# Substitutions in a minibinder against a putative quinol monooxygenase

The target is a putative quinol monooxygenase from Pseudonocardia sp.

Target sequence: MFDSPTPPTLLAKLTALPGKDNEVAALLAELAQEVRAEPGNVVFTVHRLRDDQNVFLVYEVYEDEHAFRAHMSTTHGLTFNERIETLVEGGASQLTWLTSNDT

Starting binder sequence: GLTVEDVDDLAVEWLKAFDRGEMSFNRLYFKVVGVFLKFLETNDSDEDYKRAKRLVMAAAALYLTPEQYDDIEVGVENVRARQLRQIAARLAQ

Modelled complex:
């Protein structure tokens, strides 16, 4: 028990199925407004690959593990994930966990 | 609305699909926790919640790592806690 956990930090990748990129973009824009209102969310920024508009990358930071687990069970998050099930490859985002290289 | 048996049957089906490599854990998480959200939207019985959770978590123990099991359990508990806060808020009106 040496240190405090670092703030949970991740990239979420979503790859829209052919013809679904605009719908995924709209759903992510709505989600971003809700997530940024969560008390424990620090960062939620949505990006698309310049050379492939079907690929979305979302950079996310939460205050602590409790905040991230709360995020994962929000009604807006559960509803979003139900909606994208038929719109993205694999039916869900692919999560990549990060640690900071800047400290 | 969904019954306890509906939630159990669906969760078992999804856990088996995950175990066969047919879906990611992230997808499984949202399906299982999502079905609890839907179940609780039309059912505030504490007995039914406890029965559904017990059945689903018993099945999860067969297929998931301890970390994955804990993630599902916390997600389910958080959805229930939110429902209970909503019920309490309605009674305070």
């Amino acid at each position: 028990m040496f240190d405090s956990p670092t703030p949970p930090t991740l990239l979420a990748k979503l790859t829209a199925l052919p013809g679904k990129d605009n719908e995924v973009a709209a759903l992510l824009a709505e989600l971003a407004q809700e997530v940024r209102a969560e008390p424990g969310n620090v960062v939620f920024t949505v990006h698309r690959l310049r050379d492939d508009q079907n690929v979305f990358l979302v950079y996310e930071v939460y205050e602590d593990e409790h905040a991230f687990r709360a995020h994962m069970s929000t009604t807006h998050g559960l509803t979003f994930n139900e909606r994208i099930e038929t719109l993205v490859e694999g039916g869900a985002s692919q999560l990549t966990w990060l640690t900071s290289n800047d400290t | 609305g969904l019954t306890v048996e509906d939630v159990d049957d669906l969760a078992v089906e999804w856990l088996k699909a995950f175990d066969r490599g047919e879906m990611s854990f992230n997808r499984l998480y949202f399906k299982v926790v999502g079905v609890f959200l839907k179940f609780l939207e039309t059912n505030d019985s504490d007995e039914d919640y406890k029965r559904a959770k017990r059945l689903v978590m018993a099945a999860a123990a067969l297929y998931l790592t301890p970390e994955q099991y804990d993630d599902i359990e916390v997600g389910v508990e958080n959805v229930r806690a939110r429902q209970l806060r909503q019920i309490a808020a309605r009674l305070a009106q």

All structures and effects on binding described here are computed predictions, not measurements.

## 1. Phe30Asp

The Phe30Asp mutant is predicted to lose much of the strength of the incumbent, at this point the starting design. Phe30, in the binder's second helix, rests against target Met72, Leu78 and Asn81, whereas the mutant cannot be placed reliably. A short carboxylate is probably ill suited to this largely nonpolar patch.

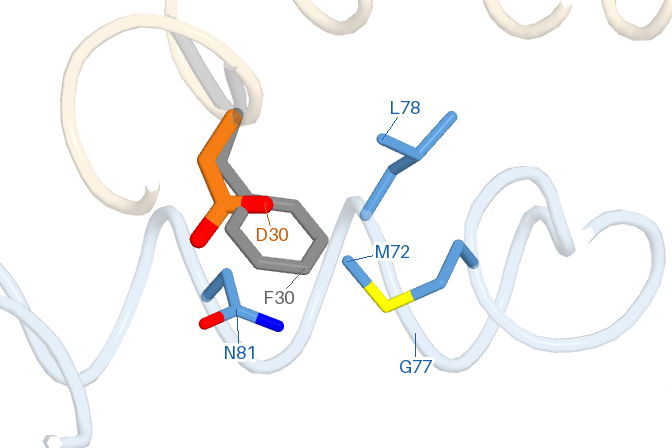
Phe30Asp overlaid on the incumbent's pose near target Met72, Leu78 and Asn81, with the old side chain gray, the new one orange and target residues blue. The close-ups each come from a single predicted structure, whose polar contacts are dashed; the text counts only contacts that most of the models share.

## 2. Phe30Ala

In the model, Phe30Ala greatly weakens the interface. No dependable binding mode replaces the ring's contacts with target Met72, Leu78 and Asn81. Since alanine adds no charge, losing the ring's bulk seems damaging in itself.

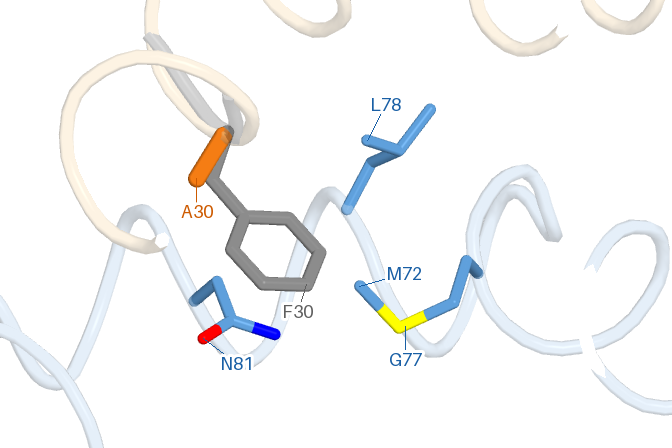
Phe30Ala overlaid on the incumbent's pose beside target Met72, Leu78 and Asn81.

## 3. Arg27Trp, Phe30Asn and Arg82Glu

Together, Arg27Trp, Phe30Asn and Arg82Glu appear to compromise predicted binding. Trp27 retains the arginine's packing against target Glu85, Gly91 and Ala92 and adds Gly90, but exchanges the Glu85 salt bridge for a hydrogen bond. Asn30 hydrogen-bonds to target Asn81 while giving up Met72 and Leu78. In the binder's fourth helix, Glu82 loses the arginine's hold on target Ser73 and Thr74. Any of these losses could contribute.

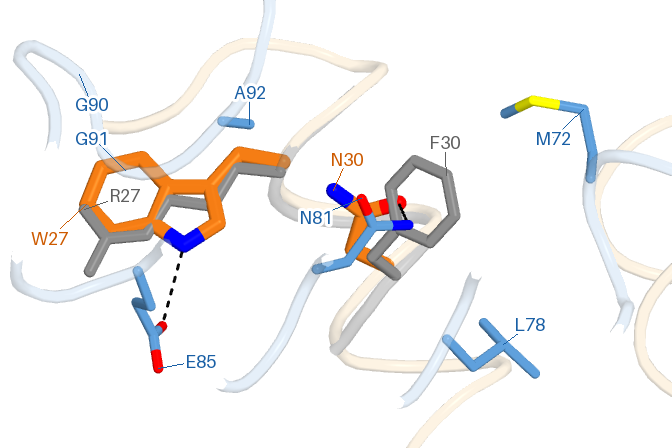
Arg27Trp and Phe30Asn among target Met72, Leu78, Asn81, Glu85 and Gly90 to Ala92.

## 4. Arg27Trp, Phe30Pro and Asp71Glu

The mutant combining Arg27Trp, Phe30Pro and Asp71Glu is expected to be a far weaker binder than the incumbent. Its position on the target is uncertain. Proline removes the aromatic ring and may distort the second helix, but the binder's salt bridges from Arg27 to target Glu85 and from Asp71 to target Arg69 are also at stake.

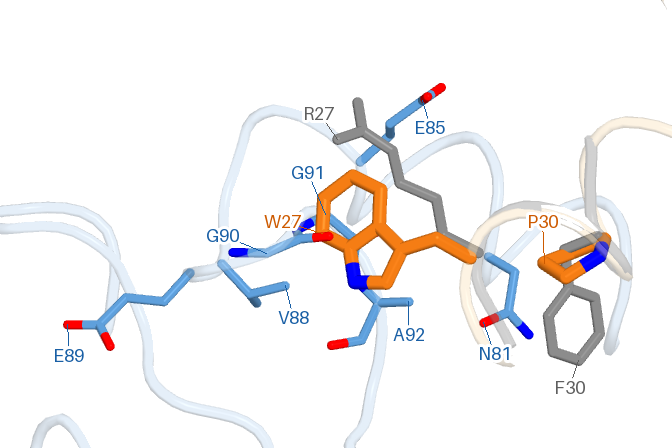
Arg27Trp and Phe30Pro overlaid on the incumbent's pose near target Asn81, Glu85 and Gly90 to Ala92.

## 5. Asn26Gln

The Asn26Gln mutant is modelled to engage the target much less strongly than the incumbent. Like the asparagine, Gln26 in the second helix hydrogen-bonds to target Ser93, including its backbone, and packs against Leu95. Neighbouring binder Arg27 loses contact with target Ala92, perhaps displaced by the longer side chain, but so small a change hardly explains the drop.

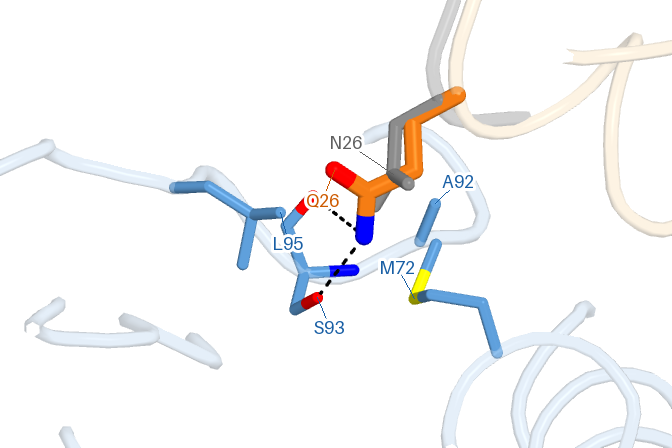
Asn26Gln beside target Ala92, Ser93 and Leu95.

## 6. Tyr29Asn, Phe30Gln and Lys38Tyr

With Tyr29Asn, Phe30Gln and Lys38Tyr, the predicted interaction loses considerable strength against the incumbent. There, Tyr29 lies against target Met72 and hydrogen-bonds to its backbone, while Lys38 forms a salt bridge with target Glu82. The mutant, which finds no convincing placement, lacks that positive charge and the rings that flank Met72. Their individual contributions cannot be separated.

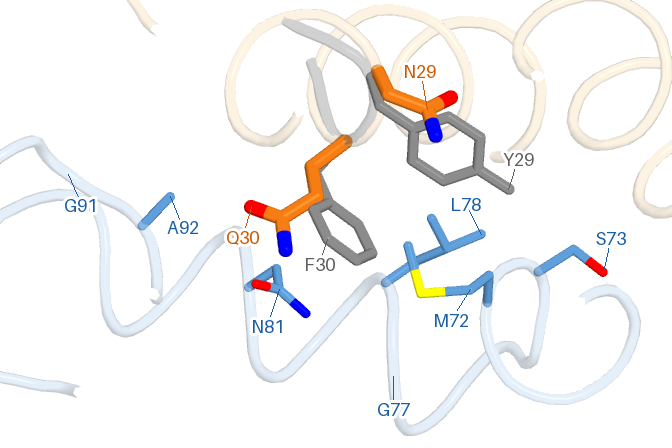
Tyr29Asn and Phe30Gln overlaid on the incumbent's pose near target Met72, Leu78 and Asn81.

## 7. Gly34Val

The model finds that Gly34Val severely weakens the interface. Gly34, in the second helix, only grazes target Leu78. Valine packs against target Leu78 and Glu82, and binder Arg27 now reaches target Gly90. The added contacts do not account for the result; possibly a branched side chain keeps the helices from sitting closely together.

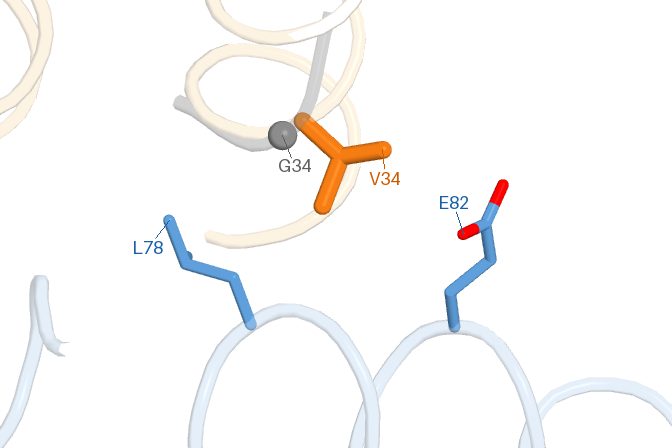
Gly34Val next to target Leu78 and Glu82.

## 8. Asn26Ser, Asn78Ala and Arg82Gln

Asn26Ser, Asn78Ala and Arg82Gln jointly appear to compromise predicted binding severely. In the incumbent, Asn26 hydrogen-bonds to target Ser93, while Asn78 and Arg82 tie the fourth helix to target Ser73. The mutant has no trustworthy pose, perhaps because shorter side chains loosen both regions at once.

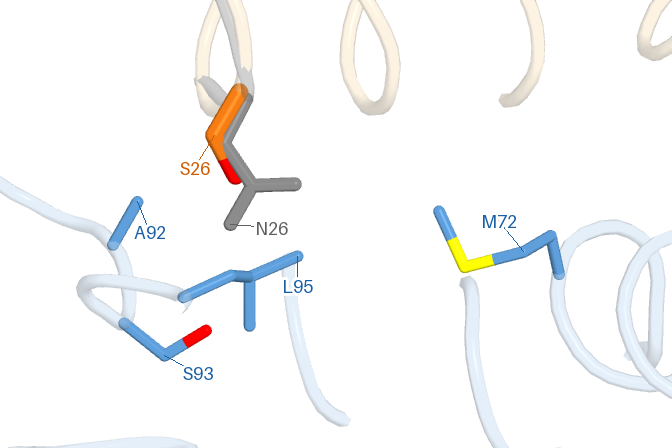
Asn26Ser with target Ala92, Ser93 and Leu95.

## 9. Phe30Gly

The Phe30Gly mutant is computed to be a much weaker binder than the incumbent. It offers no side chain to target Met72, Leu78 and Asn81, and its placement is unresolved. Glycine also destabilizes helices, although the alanine result suggests that removing the ring is enough.

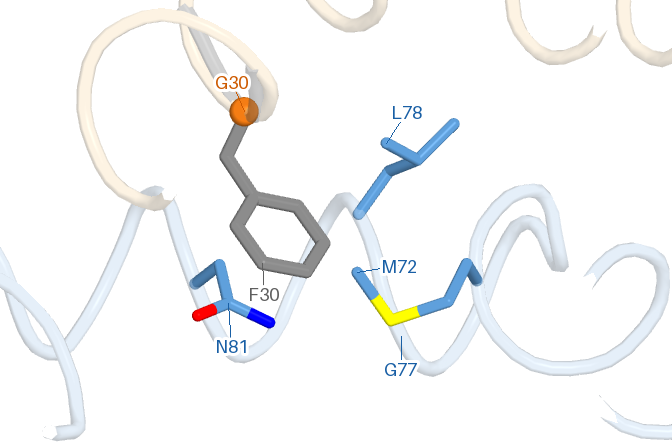
Phe30Gly overlaid on the incumbent's pose facing target Met72, Leu78 and Asn81.

## 10. Asn26Phe, Tyr29Gln and Arg82Asn

The mutant with Asn26Phe, Tyr29Gln and Arg82Asn is predicted to engage the target far less strongly than the incumbent. It puts a bulky ring at the position facing target Ser93 and Leu95, removes one from Met72, and shortens the residue reaching Ser73. Without a reliable structure, crowding cannot be distinguished from lost contacts.

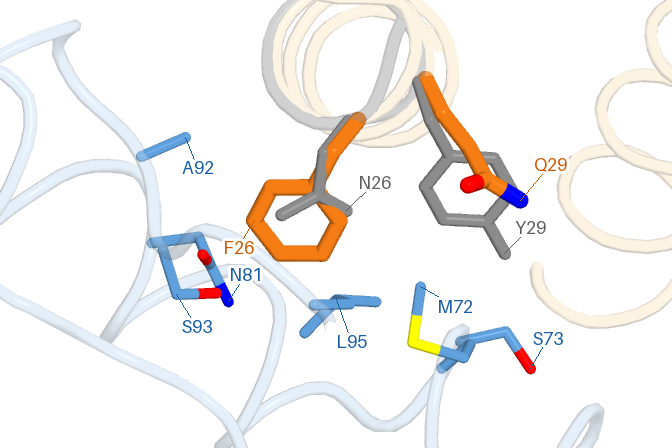
Asn26Phe and Tyr29Gln overlaid on the incumbent's pose near target Met72, Ser93 and Leu95.

## 11. Leu37Gln

With Leu37Gln, the predicted interaction gains strength, and this mutant becomes the incumbent. Both leucine and glutamine pack against target Leu78 from the second helix, so the contacts do not explain the gain. The position evidently tolerates a polar side chain.

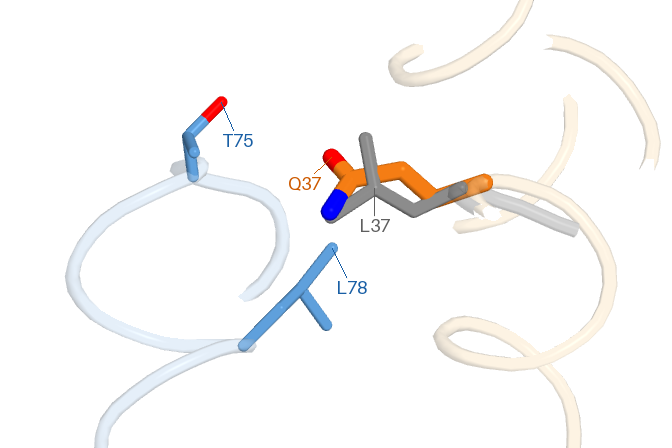
Leu37Gln beside target Thr75 and Leu78.

## 12. Phe30Val, Val33Tyr and Arg82Gln

According to the model, Phe30Val, Val33Tyr and Arg82Gln weaken the interface sharply. In the incumbent, Phe30 and Val33 both touch target Leu78, and Arg82 hydrogen-bonds to target Thr75 and the Ser73 backbone. The mutant does not dock convincingly, suggesting that a ring at binder position 33 cannot make up for the other changes.

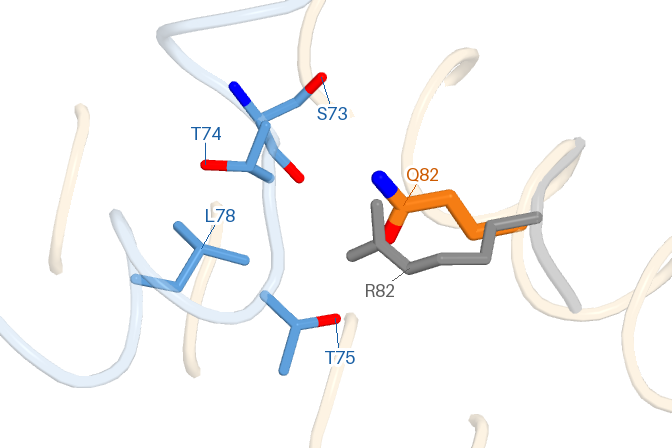
Arg82Gln overlaid on the incumbent's pose near target Ser73, Thr74 and Thr75.

## 13. Asn26Ile

Asn26Ile appears to boost predicted binding and is carried forward alongside Gln37. Isoleucine gives up hydrogen bonding to target Ser93 but still packs against Leu95, on a target strand. Since glutamine preserved that bonding and fared much worse, a compact nonpolar fit may matter more here than polar pairing.

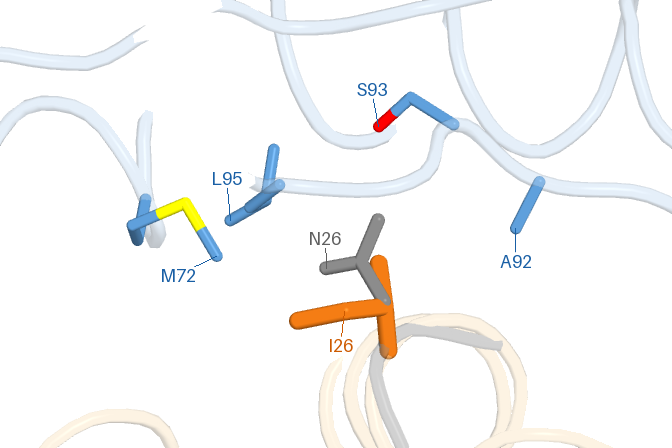
Asn26Ile beside target Ser93 and Leu95.

## 14. Asp8Ala, Gln37Met and Ala58Glu

The mutant with Asp8Ala, Gln37Met and Ala58Glu is predicted to be a stronger binder than the incumbent, and replaces it. Flexible Met37 keeps the contact with target Leu78 and extends to Thr75. Binder positions 8 and 58, in the first and third helices, make no persistent target contact before or after, but could act through helix stability or charge distribution. No single substitution can be credited.

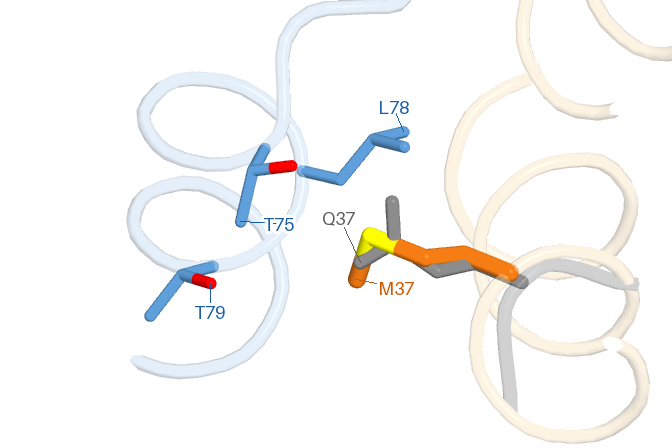
Gln37Met near target Thr75, Leu78 and Thr79.

## 15. Met37Ala

The Met37Ala mutant is modelled to engage the target about as strongly as the incumbent, which is retained. Alanine loses target Thr75 and only brushes Leu78. Methionine's packing therefore seems dispensable, and the preceding gain may have another source.

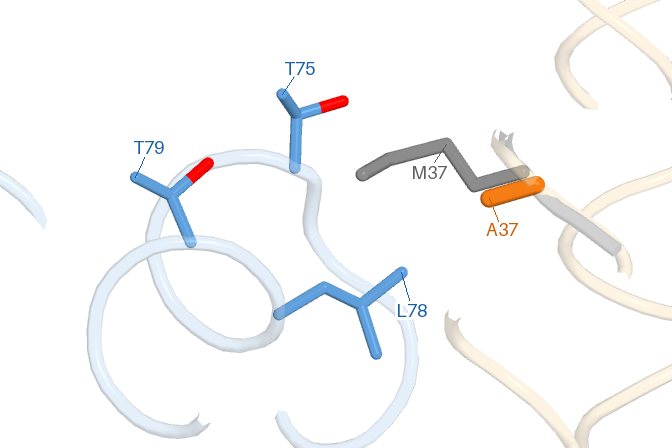
Met37Ala near target Thr75, Leu78 and Thr79.

## 16. Lys31Asn, Met37Tyr and Asp71Tyr

With Lys31Asn, Met37Tyr and Asp71Tyr, the predicted interaction loses strength against the incumbent. Asn31 forfeits the lysine's salt bridge to target Glu85, and Tyr37 touches Leu78 but not Thr75. Tyr71 replaces the salt bridge to target Arg69 with packing against Phe68 and Arg69. Binder Arg27 gains hydrogen bonds to the backbone of target Asn81 and Gly91. Lost charge pairing plausibly outweighs these additions, though no substitution is isolated.

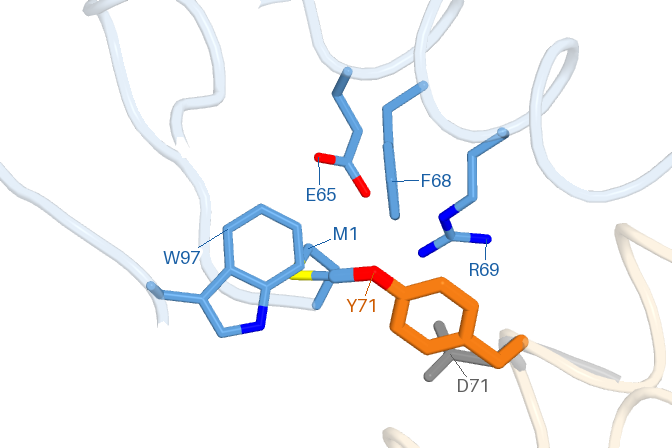
Asp71Tyr with target Glu65, Phe68 and Arg69.

## The final design and what the target favors

The best design is mutant 14, which differs from the start by Asp8Ala, Asn26Ile, Leu37Met and Ala58Glu. It is predicted to bind far better than the start, with a confidently modelled interface.

Final binder sequence: GLTVEDVADLAVEWLKAFDRGEMSFIRLYFKVVGVFMKFLETNDSDEDYKRAKRLVMEAAALYLTPEQYDDIEVGVENVRARQLRQIAARLAQ

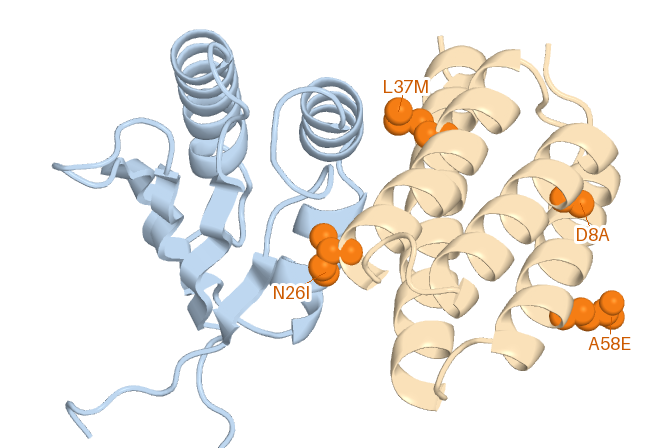
The final complex, with the target pale blue, the binder pale orange and side chains that differ from the start as orange spheres.

The predictions favor a nonpolar centre on the binder's second helix: Phe30 against target Met72, Leu78 and Asn81, flanked by Tyr29 and Val33. Every mutant lacking Phe30 fares worse. Binder position 26 favors isoleucine against target Leu95, while position 37 is permissive, with alanine serving about as well as methionine.

Around this centre, the favored design matches the target's charges: binder Arg27 and Lys31 pair with Glu85, Lys38 with Glu82, and Asp71 with Arg69. Binder Asn78 and Arg82 hydrogen-bond to the target around Ser73. These positions change only in combination, so their individual importance is less certain.

The predictions argue against shrinking or charging binder position 30, against glutamine at 26 and against valine at 34. Additional contacts alone do not assure stronger predicted binding.